# Designing a minibinder for a phage tail terminator protein

The target is a phage tail terminator family protein from Apilactobacillus.

Target sequence: MFIKLILDELYRVFGANITIYRENVKEGFEEPSFFVPSPTLMSKSELGNKYKTNYSYQIIYFPHADHINDDIEDASMLFNYGFLNLGNYTVHNKNMTQSDNALVFTFDLYGLVIPKEDDIKMESLQDRS

Starting binder sequence: DPLSAIAERILEILAQQGLDPDDAREIAEQILDIYLRRYGIDGSADDFVIEIEPDRVVIRPRD

Backbone model:
């Protein structure tokens, strides 16, 4: 569910014809493309029969090979003005760095409420591709 | 229509920023340049007229 919000925002901001990978690819990623790995759990606390969770997300953009720096600059501006909200969640701590001719965009989502009974099942279903 | 899709996206971005009209126009022109490149449309923001209203954005070729 949460990963779907991120993918939907990527399509809205960058267009419907983008290539998005959820898993590493042995042959390498197309250029241009996005890679969205599994998020990092920052904290989990109890809220009755539920968990309140905070996650750190990462999106890696592999630019068009013929104009790497210009493409990264353009993508940076789109990430800066986009990704303000994902559904009802506010995007926090947006950060962008260039590494090895790729743009690494990170952000945090706070207060994701998960039922204790379904915690592991929900994350596993999101990771299946 | 790609210009119409771009105009809708610019409107959404500007609505979330709360900018005065002069800053909104500068941002709109920067974002238009980016989307022209992404959609493969020849030219730059200077080749278009951007009309910014509270509830709509319209982009058309400058003639």

Every structure and binding verdict here is a prediction from a modeled interface, not a measurement.

## Where the two binder helices meet the target

Problem: Would ordering the binder mutant Ile27Val+Ile34Thr give me a better binder than its parent, the starting design?

Solution: No, it is predicted to be far worse. In the parent's second helix, Ile27 rests against target Tyr81, and Ile34 against target Asp74, Met77 and Leu78. The mutant cannot be placed reliably on the target, so its contacts are unknown. A small, polar threonine may cover the methionine and leucine poorly, though this mutant does not separate the two mutations.

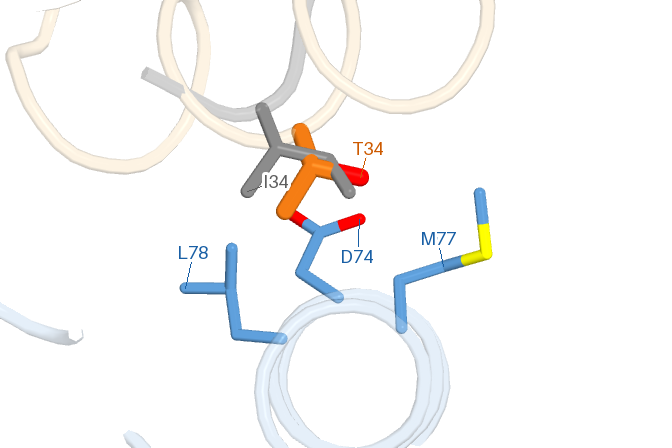
Ile34Thr beside target Asp74, Met77 and Leu78, with the old side chain gray, the new one orange and target residues blue. Dashes in these pictures mark polar contacts in a single prediction; the text goes by what most predictions agree on, which may be fewer bonds.

Problem: Would Arg9Lys+Tyr35Asn help or hurt the interaction with the target?

Solution: It is predicted to hurt badly. Binder Arg9, in the first helix, forms a salt bridge with target Glu9. Binder Tyr35, in the second, hydrogen-bonds to the backbone of target Val13 and lies against target Leu78. The mutant's pose is uncertain. Lysine keeps the charge, so the likelier trouble is that asparagine lacks tyrosine's reach and ring.

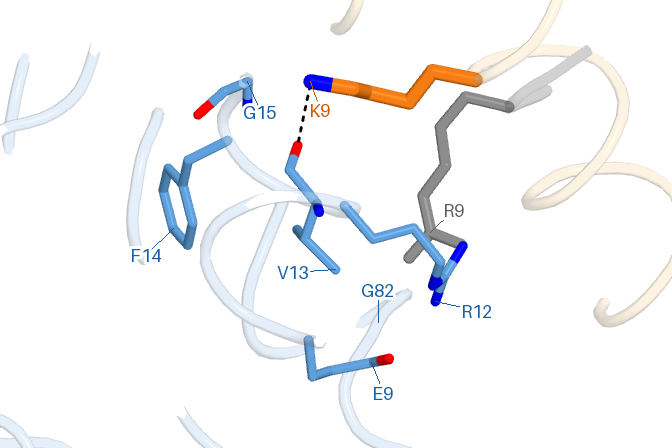
Arg9Lys near target Glu9, Arg12 and Val13.

Problem: Arg9Ala+Tyr35His+Arg38Phe and the parent bind the target about equally. True or false?

Solution: False; predicted binding is far worse. The parent's Arg38, in the second helix, leans on target Phe14 and hydrogen-bonds to its backbone. No dependable pose emerges, but chemistry suggests several losses: a phenylalanine side chain cannot donate that bond, alanine cannot pair with target Glu9, and histidine may fall short of target Val13.

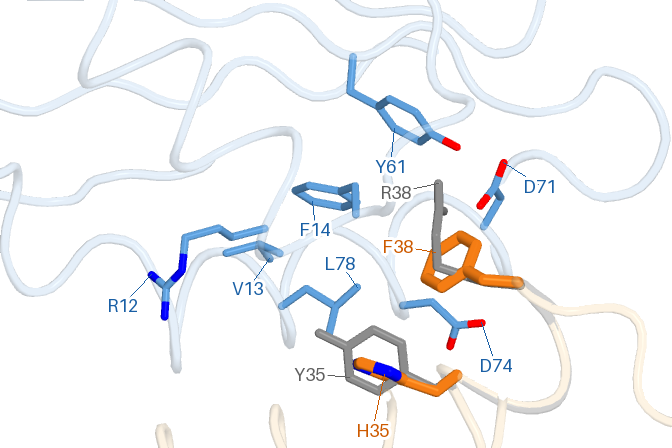
Arg38Phe and Tyr35His, laid onto the parent's pose, near target Val13, Phe14 and Leu78.

Problem: Would Glu12Arg+Gln16Met+Arg38Tyr be a gain or a loss for binding?

Solution: A large predicted loss. In the parent's first helix, Glu12 grazes target Arg12 and Gln16 touches target Leu84. The mutant's contacts are unresolved. Its new arginine may repel target Arg12, and replacing binder Arg38 may disturb the hold on target Phe14. The methionine's effect cannot be separated out.

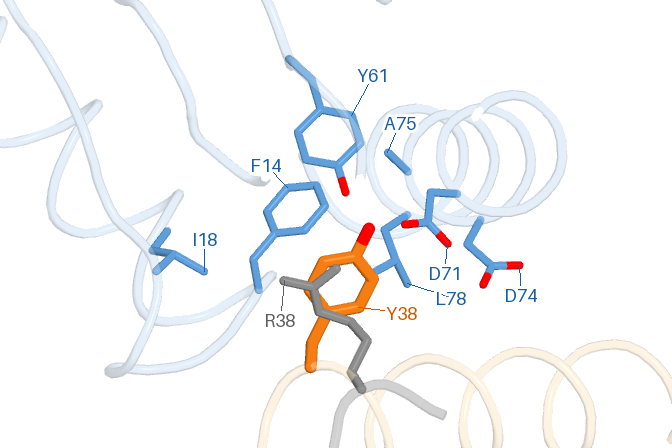
Arg38Tyr near target Phe14, Tyr61, Asp71 and Asp74.

## Around target Tyr81 and Arg12

Problem: Does Gln17Leu strengthen binding to the target?

Solution: No, predicted binding gets weaker. Binder Gln17, in the first helix, sits against target Tyr81, and so does the leucine, so the contacts do not explain the drop. The site may prefer a polar amide to a purely hydrophobic group.

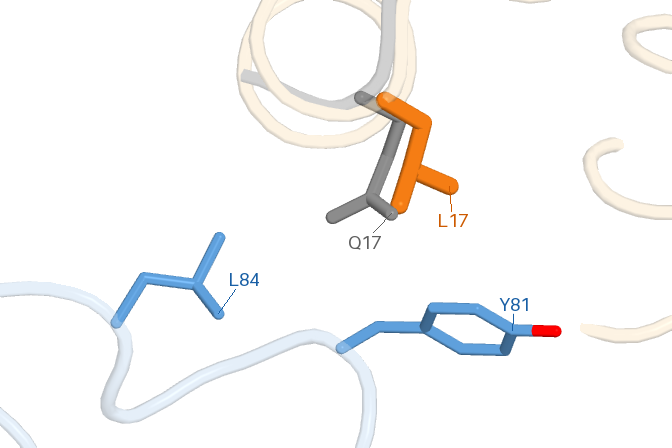
Gln17Leu beside target Tyr81 and Leu84.

Problem: Does binding get worse or better with Gln17Arg+Ile27Val+Arg37His?

Solution: Worse, according to the prediction. The parent's Gln17 and Ile27 both touch target Tyr81, while its Arg37, in the second helix, forms a salt bridge with target Asp74. The mutant has no trustworthy pose. Histidine, shorter and mostly neutral, probably gives up the bridge, but any of the mutations could contribute.

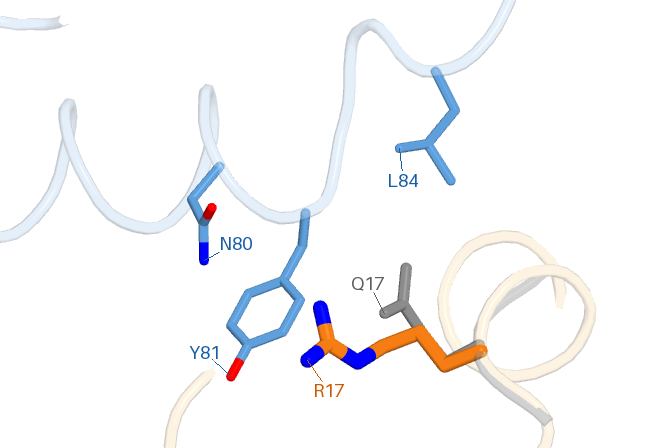
Gln17Arg, laid onto the parent's pose, near target Asn80, Tyr81 and Leu84.

Problem: Would ordering Glu12Ile give me a better binder than I have now?

Solution: No, it is predicted to be worse. Binder Glu12 only brushes target Arg12, and the mutant's placement is uncertain, so contacts say little. Isoleucine offers neither charge nor side-chain hydrogen bonds, which may make it a poor neighbor for arginine.

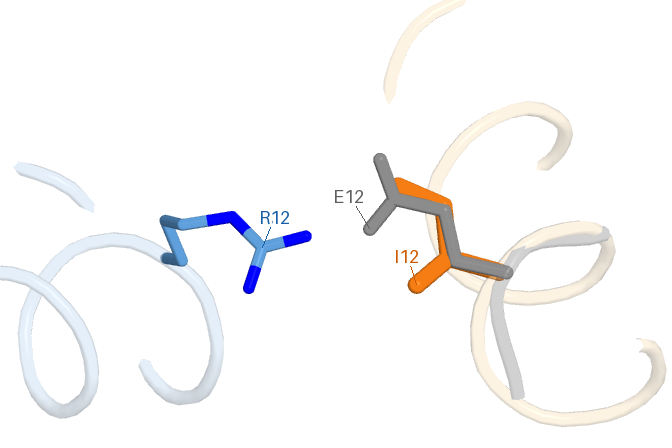
Glu12Ile, laid onto the parent's pose, beside target Arg12.

Problem: Would Arg9Ile+Gln17Ala+Ile31Arg help or hurt the interaction?

Solution: It is expected to hurt greatly. The parent's Arg9 pairs with target Glu9, and its Gln17 and second-helix Ile31 lie against target Tyr81. Where the mutant sits is unclear. Putting a charge at the hydrophobic position 31 may be costly, as may losing the salt bridge or trimming position 17 to a methyl group.

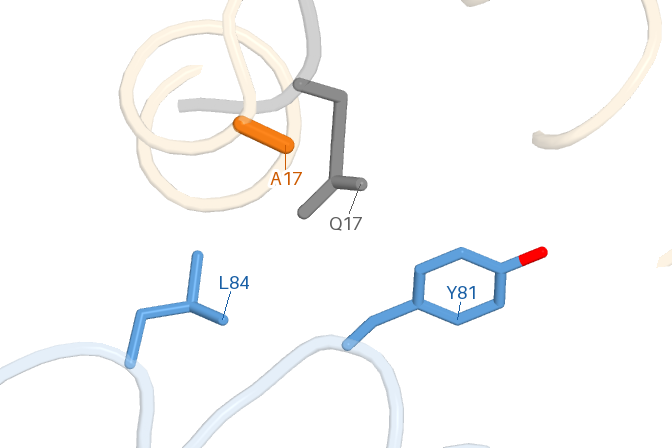
Gln17Ala, laid onto the parent's pose, near target Tyr81 and Leu84.

Problem: Gln17Leu+Ile34Val and the parent bind about equally. True or false?

Solution: False; the mutant is predicted to bind worse, and its pose is unreliable. Valine has one carbon fewer than binder Ile34 to offer target Asp74, Met77 and Leu78. However, Gln17Leu, beside target Tyr81, is already unfavorable alone, so the valine's own effect is unknown.

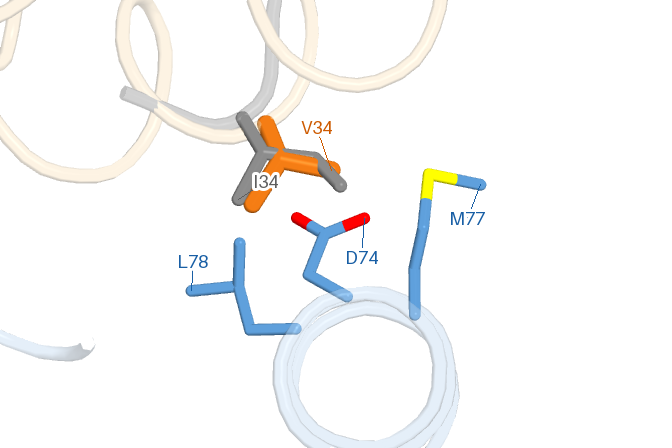
Ile34Val beside target Asp74, Met77 and Leu78.

Problem: Would Arg9Gln+Ile31Leu be a gain or a loss for binding?

Solution: A predicted gain, and this mutant becomes the parent. Binder position 9 trades its salt bridge with target Glu9 for a hydrogen bond to the backbone of target Arg12. Binder Leu31 meets target Tyr81 as the isoleucine does. Around that ring, binder Gln30 gains a hydrogen bond and binder Gln17 loses its packing. The helices may settle into a better fit, but neither mutation can be credited alone.

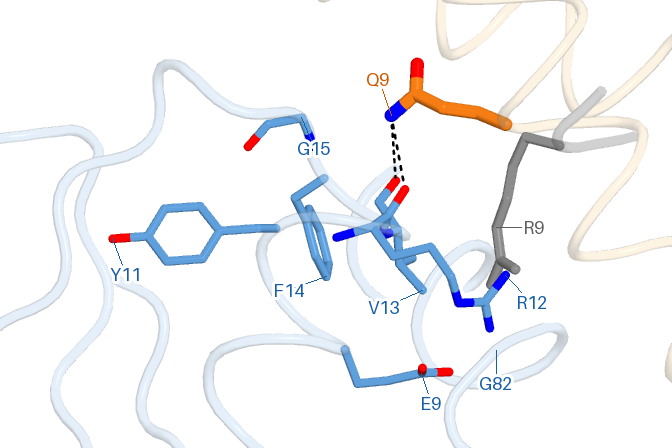
Arg9Gln near target Glu9, Arg12 and Val13.

## The second helix and the binder's strands

Problem: Does Ile34Lys strengthen binding to the target?

Solution: No, predicted binding gets much weaker. Binder Ile34 covers target Asp74, Met77 and Leu78, whereas the mutant finds no convincing pose. Lysine could in principle pair with the aspartate, but hydrophobic cover for the methionine and leucine appears to matter more.

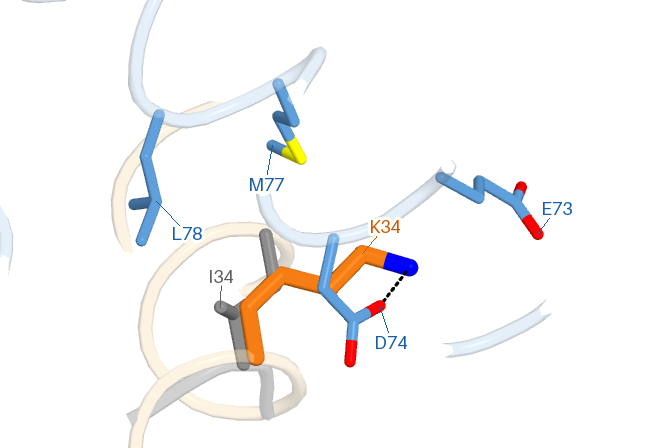
Ile34Lys near target Glu73, Asp74, Met77 and Leu78.

Problem: Does binding get worse or better with Ile59Val?

Solution: Most likely neither; predicted binding is about the same, and the parent stays. Binder position 59, in the second strand, makes no lasting target contact with either side chain. A salt bridge appears between binder Arg38 and target Asp71, without evident benefit.

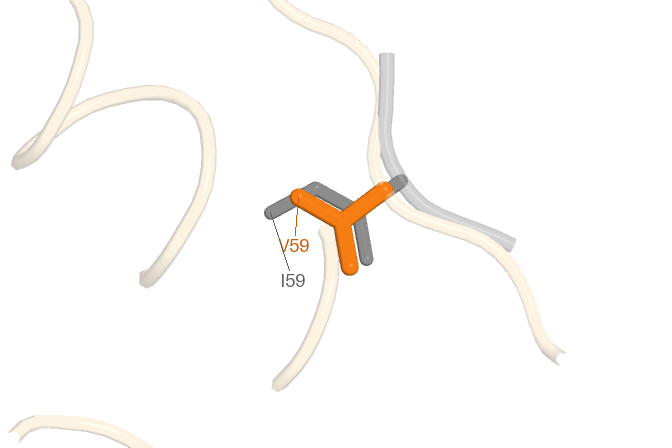
Ile59Val, with no target residue close enough to be drawn.

## Contacts with target Arg12, Tyr81 and Val13

Problem: Would ordering Glu12Asp+Gln16Asn+Ile27Tyr give me a better binder than I have now?

Solution: No, it is predicted to be far worse. In this parent, Glu12 lies against target Arg12 and forms a salt bridge with it, Gln16 skims target Glu9, Arg12, Leu84 and Asn85, and Ile27 touches target Tyr81. The mutant's contacts cannot be read with confidence. The shortened polar groups may be poorly positioned, or the bulky new ring may crowd target Tyr81.

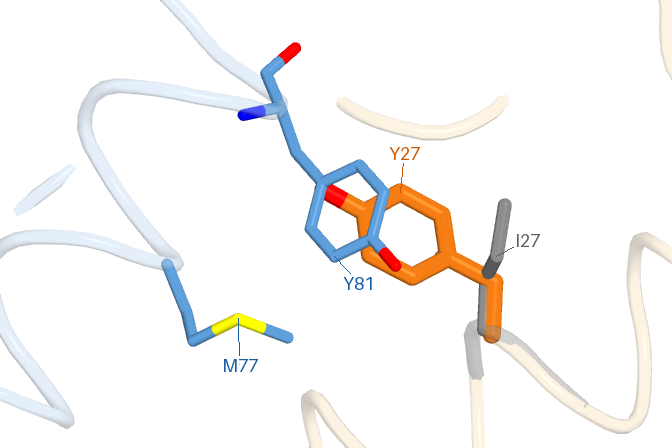
Ile27Tyr, laid onto the parent's pose, near target Met77 and Tyr81.

Problem: Would Glu12Ser help or hurt the interaction?

Solution: It is predicted to help, and the mutation is carried forward. The salt bridge goes, but binder Ser12 still nestles against target Arg12 and hydrogen-bonds to it through both backbone and side chain. Close hydrogen bonding by a small residue may suit this arginine better than a charge on a long, flexible side chain.

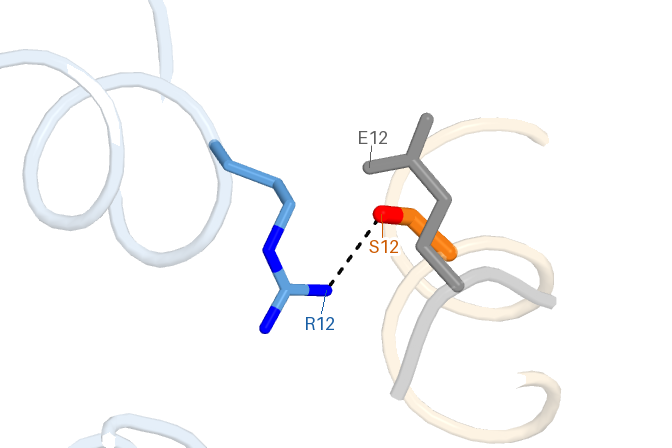
Glu12Ser beside target Arg12.

Problem: Gln30Glu and the parent bind about equally. True or false?

Solution: True in the prediction, so the parent stays. Binder Gln30, in the second helix, hydrogen-bonds to target Tyr81. Glutamate keeps that bond and adds packing against the same residue. Either side chain can accept a hydrogen bond from a tyrosine hydroxyl, which may explain the tie.

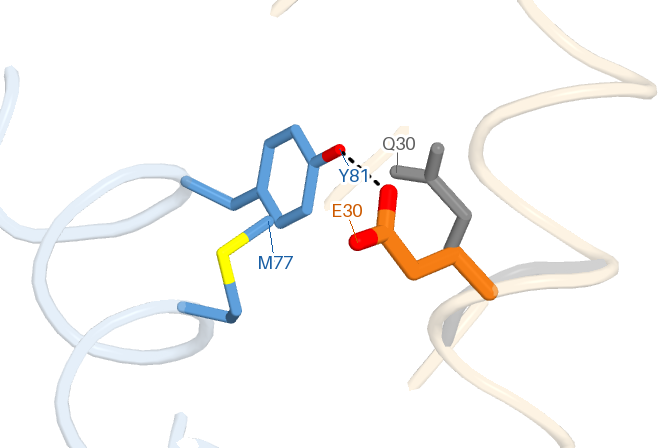
Gln30Glu near target Met77 and Tyr81.

Problem: Would Ser4Asp+Ala5Arg+Ile27Val be a gain or a loss for binding?

Solution: A predicted gain, and all three mutations join the parent. Binder positions 4 and 5, early in the first helix, have no persistent target contact before or after, and binder Val27 keeps the isoleucine's contact with target Tyr81. The contacts do not explain the gain. Valine is tolerated here, which suggests that the earlier Ile27Val mutants suffer from their other mutations.

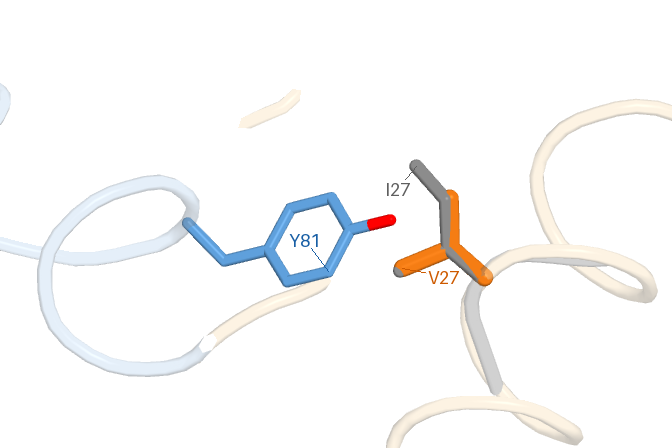
Ile27Val beside target Tyr81.

Problem: Does Gln17Leu+Asp33Ser+Tyr35Phe strengthen binding to the target?

Solution: No, predicted binding gets much weaker. The parent's Gln17 now hydrogen-bonds to the backbone of target Tyr81, whereas leucine merely rests against that residue. Binder Phe35 still touches target Leu78 but, lacking a hydroxyl, loses the bond to the backbone of target Val13. Binder position 33, in the second helix, makes no steady contact either way.

Elsewhere, binder Gln16 gains packing with target Arg12, and binder Arg38 gives up its packing with target Phe14 while gaining a hydrogen bond to target Tyr61. The lost bonds to the target's backbone are a plausible cause, though their shares cannot be separated.

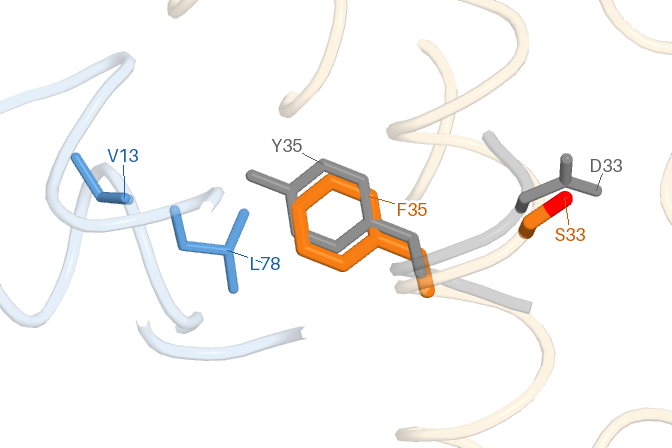
Tyr35Phe and Asp33Ser, with target Val13 and Leu78.

## The whole interface

The best design carries Ser4Asp+Ala5Arg+Arg9Gln+Glu12Ser+Ile27Val+Ile31Leu. It is predicted to bind far better than the start, with a confidently modeled interface.

Final binder sequence: DPLDRIAEQILSILAQQGLDPDDAREVAEQLLDIYLRRYGIDGSADDFVIEIEPDRVVIRPRD

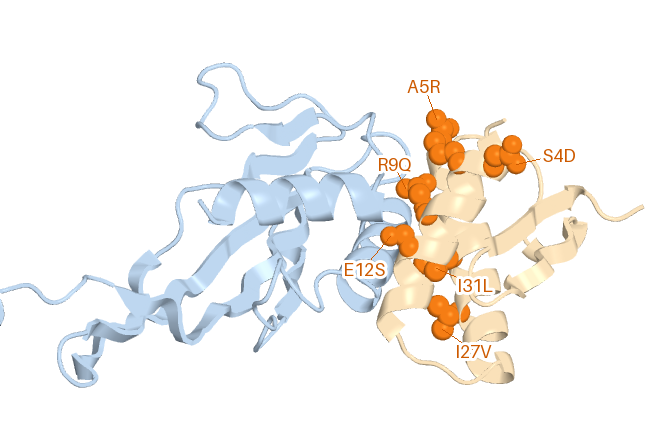
The final complex, with the target pale blue, the binder pale orange and side chains that differ from the start as orange spheres.

The predictions favor a hydrophobic center of aliphatic side chains. Binder Ile13, Val27 and Leu31 gather around target Tyr81, while binder Ile34 covers target Asp74, Met77 and Leu78. Lysine at binder position 34 is strongly disfavored on its own. Threonine there, arginine at 31 and tyrosine at 27 also look risky, although they appear only alongside other mutations.

Around that center, the predictions favor well-placed polar groups. Binder Ser12 and Gln16 hydrogen-bond to target Arg12, and at binder position 12 serine does better than glutamate, while isoleucine does worse. Binder Gln17 bonds to the backbone of target Tyr81 and is preferred over leucine. Binder position 30 can reach the same tyrosine with glutamine or glutamate. The starting salt bridge to target Glu9 appears dispensable, at least with Gln9 and Leu31 together in the binder.

The predictions also favor keeping binder Tyr35 for target Val13 and Leu78, binder Arg37 for target Asp74, and binder Arg38 for target Phe14. None of these is changed alone, but every mutant that replaces one is predicted to bind worse.